Interviewer: The target is the bacterial ribosomal silencing factor RsfS: MNNLDIAKAIGKAAQDKKASRLVIQDLRNRSDICDYQVVCSASSDRQTQAICSSIEEYLKKNLQVRPIAIEGKQTGHWILIDYGSVIVHVFLEEIRDYYALEDLWSDADLVHLED

The starting nanobody is: QVQLVESGGGSVQAGGSLRLSCAASGNTDNVKVYGWFRQAPGKEREGVAALSLVRGRAYYADSVKGRFTVSLDNAKNTVYLQMNSLKPEDTALYYCAATDSLLGLFYFEAPFFDYWGQGTQVTVSA

The predicted pose of the binder on its target:
């Protein structure tokens, strides 16, 4: 199973729940912790939780992939989903702006979803 | 609460070895990541090694890969940092840290660690 395909599936599942500012960063050769990082946002905690559930359901049903761990789903302010080589962050908009997470690897290549 | 106490620091000649210990006590069952950080005079604190209990793996800063090894003795709740082939550039105050959050692994940054030791000095002479 290709980690890029997992990252793209995550992106599509997030878009199905209207995630905003979706970014997929290619971190191969920049981090030992993961190959890809998916970052997206929502305007409410209920929407962040819905995005997280959409991702979990889609990957389980279509790819038979489950996360190693999920953190922050209960509050919905910053949800981290650890798929091993692919890491997902689902933020409330204002929390994302405060931490500016993707700036840590600002020169990373971006993966674009086709449409 | 988790308490962390480091020991094993000291002075050593370049090329030598030291093993740091970090005794963890308190509510350690929820810890997800143990980390080692260091701070040289006039520099910012930097991450050195992390042990993820969720993934069961260790991660290292590029500057120490192949020379340092982090490990955990579960029976003693003690985290070790074995430091081999030491260089003068490794001179620093070394801190043990722990967190209940996955974020500590991904950013390797001091703000994401909840619990800290007091530090133990390592000095490497040329």
């Amino acid at each position: 199973m290709n980690n890029l395909d997992i990252a793209k599936a995550i992106g599509k599942a997030a878009q199905d729940k209207k995630a905003s500012r979706l970014v997929i960063q290619d971190l191969r050769n920049r981090s030992d912790i993961c190959d890809y990082q998916v970052v997206c946002s929502a305007s409410s905690d209920r929407q962040t939780q819905a995005i997280c559930s959409s991702i979990e359901e889609y990957l389980k049903k279509n790819l038979q992939v489950r996360p190693i761990a999920i953190e922050g789903k209960q509050t919905g302010h910053w949800i981290l989903i650890d798929y091993g080589s692919v890491i997902v962050h689902v933020f409330l908009e204002e929390i994302r702006d405060y931490y500016a997470l993707e700036d840590l690897w600002s020169d990373a290549d971006l993966v674009h979803l086709e449409d | 609460q988790v308490q962390l106490v480091e020991s094993g620091g000291g002075s050593v000649q370049a090329g030598g070895s030291l093993r740091l210990s970090c005794a963890a006590s308190g509510n350690t069952d929820n810890v997800k990541v143990y980390g080692w950080f260091r701070q040289a005079p006039g520099k910012e604190r930097e991450g050195v090694a992390a042990l993820s209990l969720v993934r069961g793996r260790a991660y290292y800063a590029d500057s120490v890969k192949g020379r340092f090894t982090v490990s955990l003795d579960n029976a003693k709740n003690t985290v070790y940092l074995q430091m081999n082939s030491l260089k003068p550039e490794d001179t620093a105050l070394y801190y043990c840290a722990a967190t209940d959050s996955l974020l500590g692994l991904f950013y390797f940054e001091a703000p994401f660690f909840d619990y800290w030791g007091q530090g133990t000095q390592v000095t490497v002479s040329a």

All structures and outcomes here are computed rather than measured, and real binding may differ.

Does the nanobody's F106Y mutant gain or lose affinity compared with the starting design?

Designer: It loses predicted affinity. F106, in CDR3, lies against target I33, L80, D82 and I87. Tyrosine keeps the hydrophobic contacts and hydrogen-bonds to D82, but binder F112 leaves target W78. A hydroxyl may be costly to bury in this mostly greasy spot. The starting design remains the current lead.

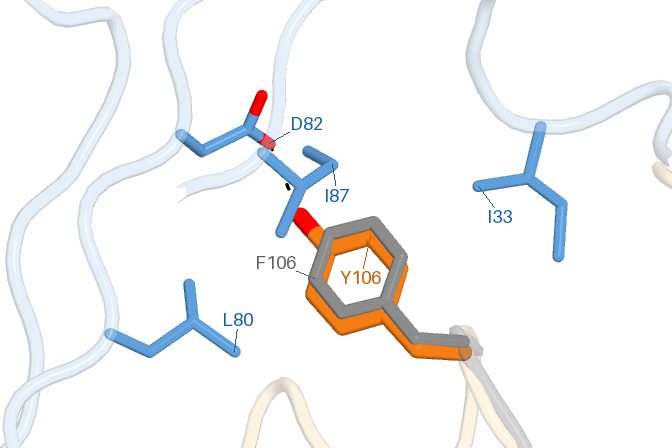
F106Y is shown with the old side chain in gray, the new one in orange, and target I33, L80, D82 and I87 in blue. Each close-up shows one of several predicted models, with close polar atoms joined by dashes; the discussion ignores those that don't recur across predictions.

Interviewer: Should I prioritize a mutant combining S101G, L102I, Y107N and F112A?

Designer: No, predicted binding falls sharply. The original CDR3 residues hydrogen-bond to target E71 and H89 and cover hydrophobic target residues including W78, L80, L101 and L104. The mutant cannot be placed reliably. Stripping away aromatic surface could contribute, but no single mutation can be blamed.

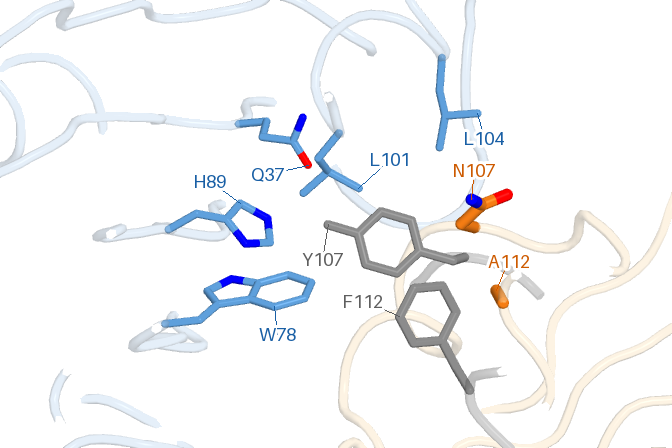
Y107N and F112A are shown with target W78, H89, L101 and L104.

Interviewer: Would R55L with F106W bind any differently from the current lead?

Designer: Yes, far more weakly in the prediction, with no dependable binding geometry. R55, in CDR2, forms a salt bridge with target D82 and hydrogen-bonds to the target backbone at I33 and G84. Leucine's side chain can do neither, and tryptophan may crowd the space F106 fills. Their effects cannot be separated here.

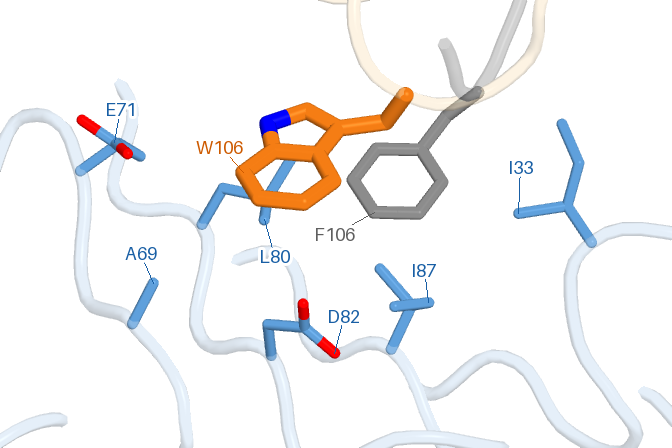
F106W is shown with target I33, L80, D82 and I87.

Interviewer: I'm deciding whether to order L102G with F106L. Is it better or worse?

Designer: Neither, it is expected to bind about the same, so the lead stays. Glycine gives up L102's side-chain contacts with target A69, E71 and L80 but keeps the backbone hydrogen bond to E71. Leucine at 106 still meets target L80 and I87, though no longer I33 or D82. This suggests that the backbone matters more than the side chain at 102.

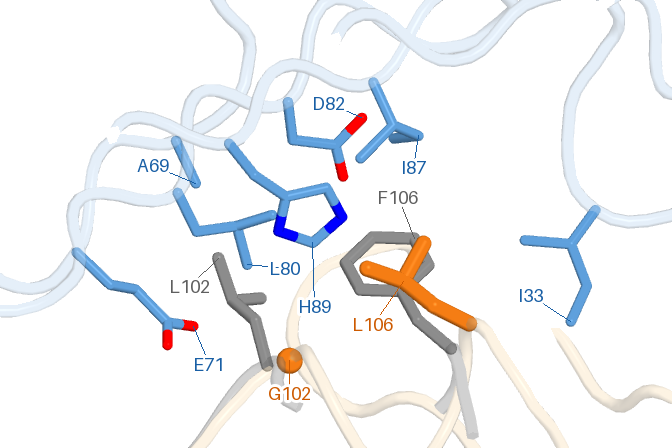
F106L and L102G are shown with target A69, E71, L80 and I87.

Interviewer: Is S101D with F106I an improvement over the current lead?

Designer: No, it's a predicted step backward. Binder S101 hydrogen-bonds to target E71, whereas aspartate finds no stable partner. Isoleucine at 106 retains only target L80 and I87. The binder also loses L102's backbone bond to E71 and F112's contact with target W78.

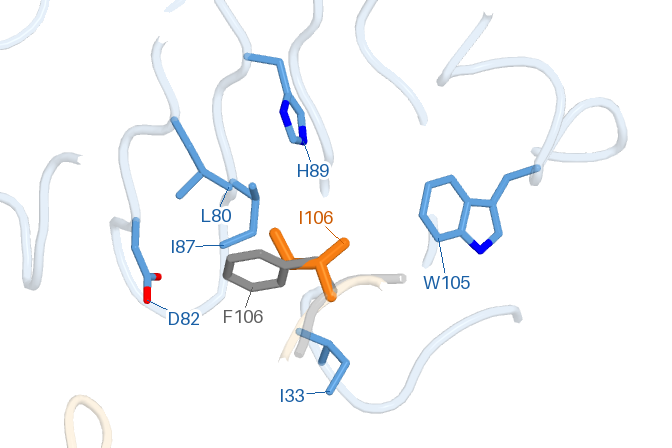
F106I is shown with target I33, L80, D82 and I87.

Interviewer: Does S101D alone gain or lose affinity?

Designer: It loses affinity in the model. Again the serine's hydrogen bond to target E71 disappears along with the neighboring backbone bond from binder L102, and binder L105 parts from target I33. Aspartate replaces a hydrogen-bond donor with a negative charge beside a glutamate, so repulsion probably displaces this stretch of CDR3.

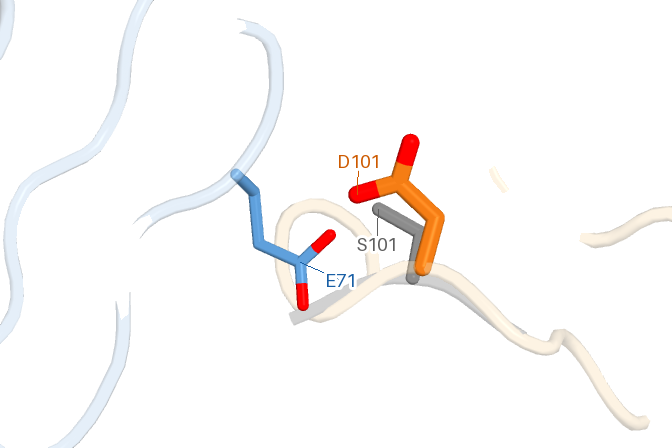
S101D is shown with target E71.

Interviewer: Should I prioritize the combination of R55K, L102A, L103T and L105I?

Designer: No, computed binding drops steeply. In the lead, R55 holds target D82 and nearby backbone, while the CDR3 leucines cover target A69, E71, L80, W78 and I33. The mutations shorten the basic side chain and reduce hydrophobic surface, but without a trustworthy placement of the mutant, the cause stays uncertain.

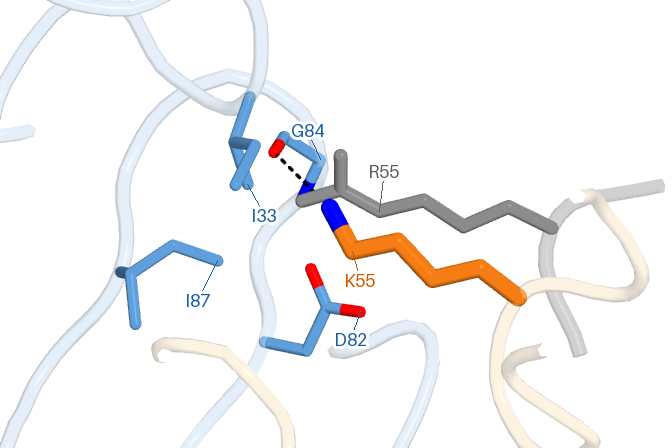
R55K is shown with target I33, D82, G84 and I87.

Interviewer: Would Y107F make any difference to binding?

Designer: Yes, it is predicted to bind more strongly, and it becomes the current lead. Y107 hydrogen-bonds to target H89 and rests against target L101 and L104. Phenylalanine gives up that bond, keeps the leucines, and nestles against target W78, H89 and W105, although binder F112 loses W78. Removing the hydroxyl apparently lets the ring settle more fully into this hydrophobic patch.

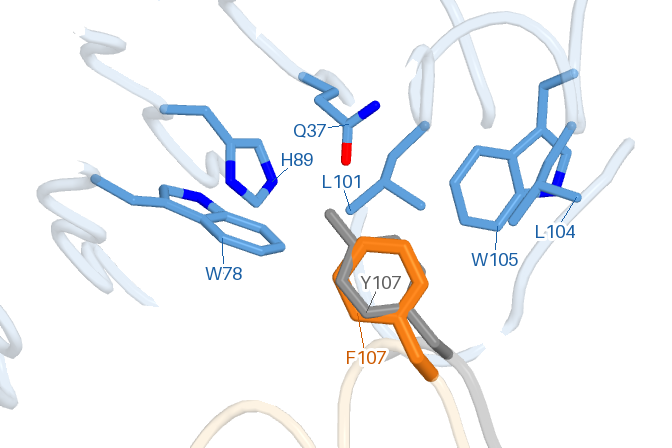
Y107F is shown with target W78, H89, L101, L104 and W105.

Interviewer: If I order L103R on that new lead, should I expect better or worse binding?

Designer: Neither, the prediction is about the same, and it isn't kept. Binder L103 leans on target W78. Arginine preserves that contact, hydrogen-bonds to W78's backbone and forms a salt bridge with target E71, while binder F112 returns to W78. The cost of desolvating and ordering a flexible, charged side chain may cancel those gains.

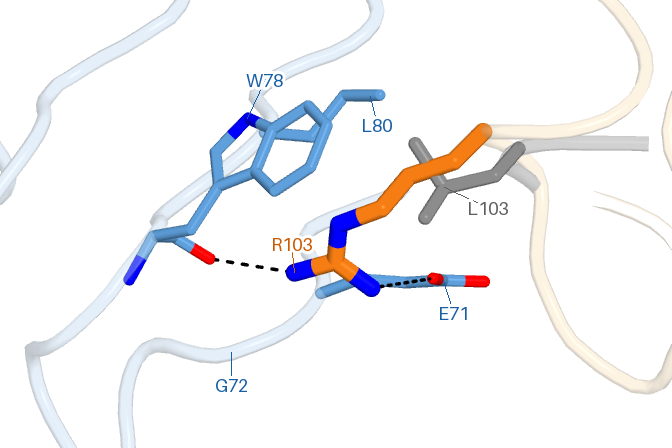
L103R is shown with target E71, G72, W78 and L80.

Interviewer: Is R55K with F106W an improvement?

Designer: No, it's a large step backward in predicted binding, and no convincing complex emerges. Lysine keeps the charge that R55 presents to target D82 but lacks arginine's broad hydrogen-bonding group, and tryptophan adds bulk at 106. Both F106W mutants fare badly, but both also replace R55, so neither isolates the tryptophan.

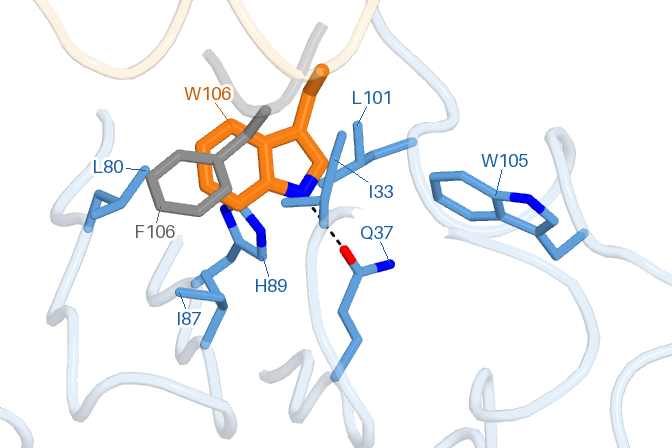
F106W is shown with target I33, L80, I87, H89 and W105.

Interviewer: Does a mutant with T99S, F106Y, F107Y and E109Q gain or lose affinity?

Designer: It loses modelled affinity. Binder Y106 again hydrogen-bonds to target D82, and tyrosine at 107 loses target H89 and W105. Binder position 99 makes no lasting contact either way, and Q109 only grazes target L104. New contacts from binder L103 to target L80 and binder F112 to target W78 don't compensate. The result fits the earlier single mutations, which favor phenylalanine at 106 and 107.

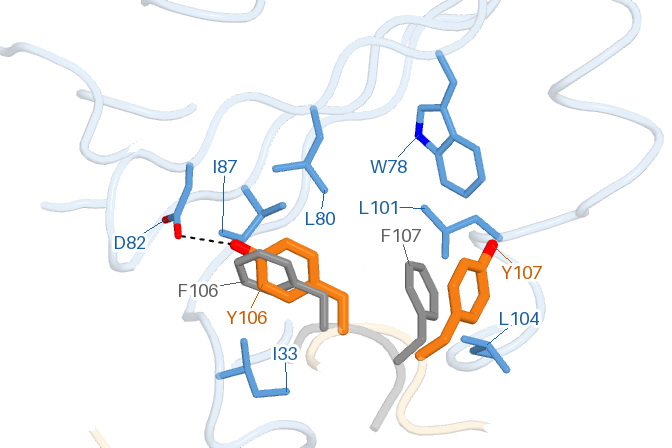
F107Y and F106Y are shown with target I33, W78, D82, L101 and L104.

Interviewer: Should I prioritize P111R?

Designer: Yes, predicted binding rises, and it joins Y107F in the lead. Proline has no regular contact, whereas arginine hydrogen-bonds to the backbone of target Y99. CDR3 also seems to shift: binder F106 and F108 reach target W105, and F108 meets target L104. Binder L105 and F106 leave target I33, and binder K32 loses its salt bridge with target E71. The gain could reflect the new bond, release of proline's backbone constraint, or both.

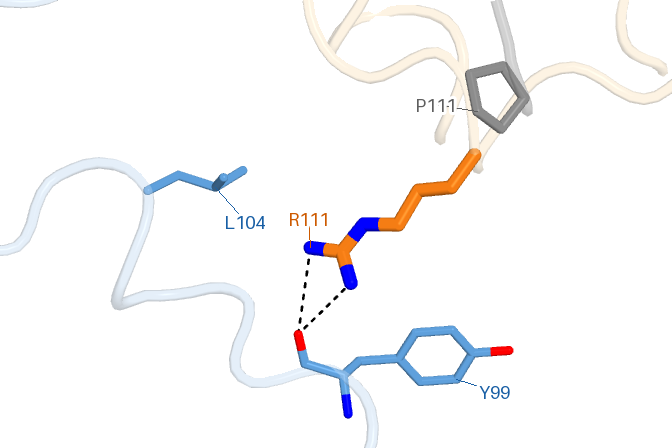
P111R is shown with target Y99 and L104.

Interviewer: Would Y59H bind any differently from the current lead?

Designer: Yes, it is expected to bind much more weakly. Y59, in CDR2, lies against target D32. Histidine hydrogen-bonds to D32 and touches target I33. Binder K32 regains target E71 and binder F106 meets target I87, while binder F108 and F112 lose target L104 and L101, respectively. These exchanges don't readily explain so large a drop.

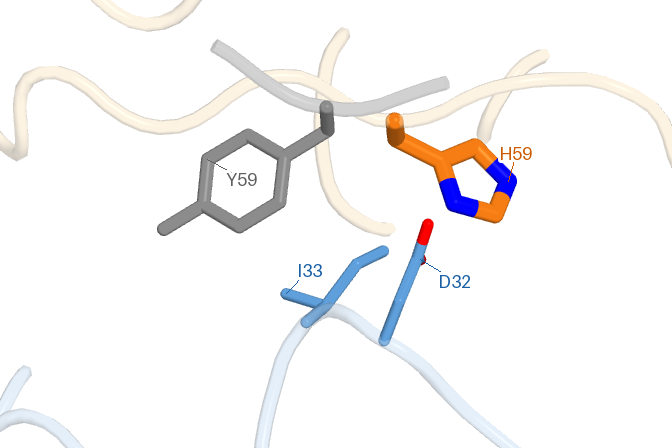
Y59H is shown with target D32 and I33.

Interviewer: I'm considering N30D with F106Y. Does it bind better or worse?

Designer: Better, according to the prediction, and both mutations enter the lead. Position 30, in CDR1, has no persistent contact before or after. By now, binder F106 sits against target H89 and W105. Tyrosine keeps those, adds target L101, and hydrogen-bonds to target Q37 and H89. In the earlier F106Y mutants its hydroxyl meets target D82, so the new surroundings plausibly suit it better, though N30D may also contribute.

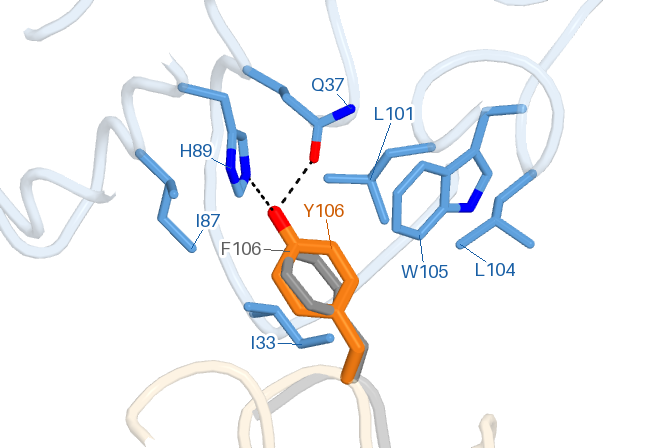
F106Y is shown with target Q37, H89, L101 and W105.

Interviewer: Is the combination of D29S, V31T, R57K and T99S an improvement?

Designer: Yes, a predicted improvement, and all are carried forward. R57 only brushes target D32, and lysine loses that touch. Binder positions 29, 31 and 99 have no consistent contact in either form. Binder Y106 gains target I33, hinting at an indirect effect on loop shape, but the contacts don't establish a cause.

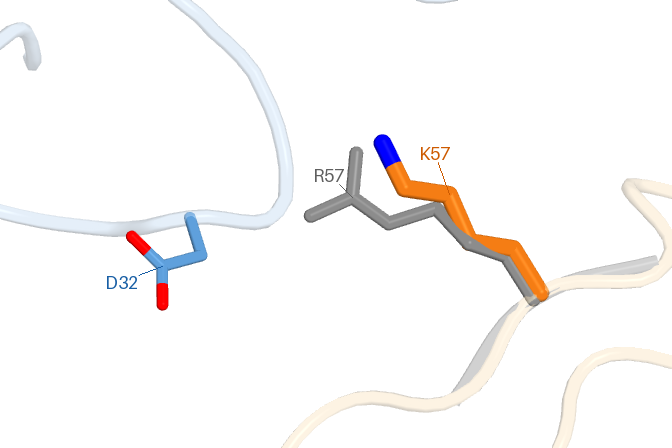
R57K is shown with target D32.

Interviewer: Does R55K with F108V gain or lose affinity?

Designer: It loses computed affinity. Lysine keeps the salt bridge to target D82 and the backbone bond to target G84, but loses arginine's bond to target I33 and its close fit against G84. Binder F108 has no stable contact in this lead, valine just skims target L104, and binder F112 gains target Y99. A looser anchor at 55 is plausible, although F108V isn't ruled out.

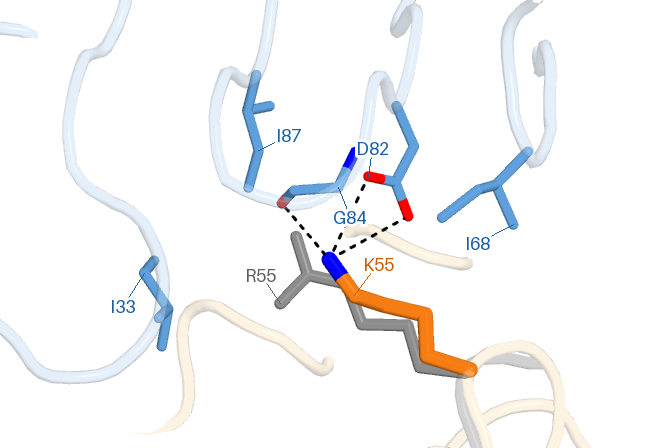
R55K is shown with target I33, D82 and G84.

Interviewer: Should I prioritize R55A with F107N?

Designer: No, expected binding falls a long way. Alanine abandons R55's interactions with target I33, D82 and G84. Binder F107 by now only grazes target I33, and asparagine instead meets target W105. Binder Y106 loses I33, while binder F112 gains target Y99. The contacts point toward losing arginine as the larger problem, but the mutations aren't separated.

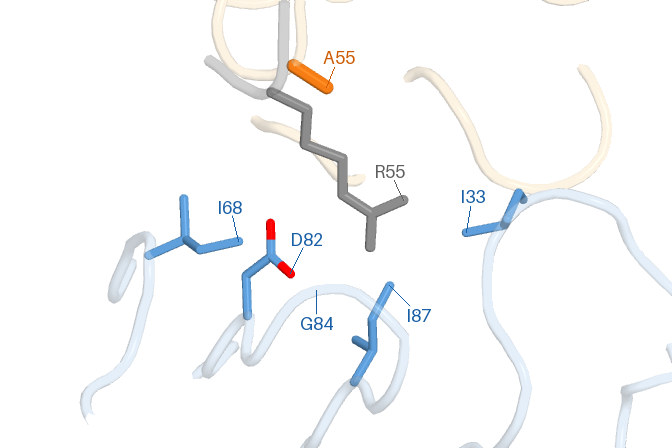
R55A is shown with target I33, D82, G84 and I87.

Interviewer: Which design comes out best overall?

Designer: The one carrying D29S, N30D, V31T, R57K, T99S, F106Y, Y107F and P111R. It is predicted to bind far better than the start, with a confidently modelled interface.

Its sequence is: QVQLVESGGGSVQAGGSLRLSCAASGNTSDTKVYGWFRQAPGKEREGVAALSLVRGKAYYADSVKGRFTVSLDNAKNTVYLQMNSLKPEDTALYYCAASDSLLGLYFFEARFFDYWGQGTQVTVSA

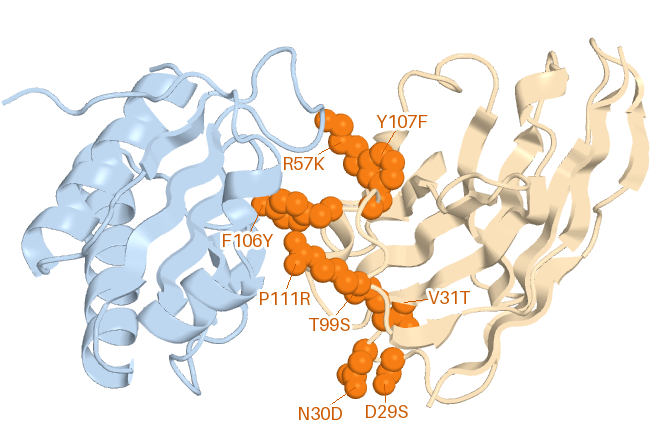
The final complex is shown with the target in pale blue, the binder in pale orange, and side chains that differ from the start as orange spheres.

Interviewer: What does this target want from a binder?

Designer: In CDR2, the predictions favor arginine at 55, pairing with target D82 and the backbone of I33 and G84, and tyrosine at 59 against target D32 and I33. Binder framework residue K65 adds a salt bridge to D32.

In CDR3, they favor serine at 101 and the backbone of 102 hydrogen-bonding to target E71, and arginine at 111 reaching target Y99's backbone. The target patch around H89, L101, L104 and W105 suits an aromatic ring. F107 supplies it at one stage, but in the final design Y106 does, bonding to target Q37 and H89, with binder F112 against target W78 and L101. The side chains at 102 and 103 look more forgiving.

The predictions argue against aspartate at binder 101, histidine at 59 and replacing R55, although R55 only ever changes alongside other residues. Tryptophan at 106 is suspect with the same caveat. They favor a ring hydroxyl only where the loop's position suits it, since an extra hydrogen bond alone doesn't ensure better predicted binding.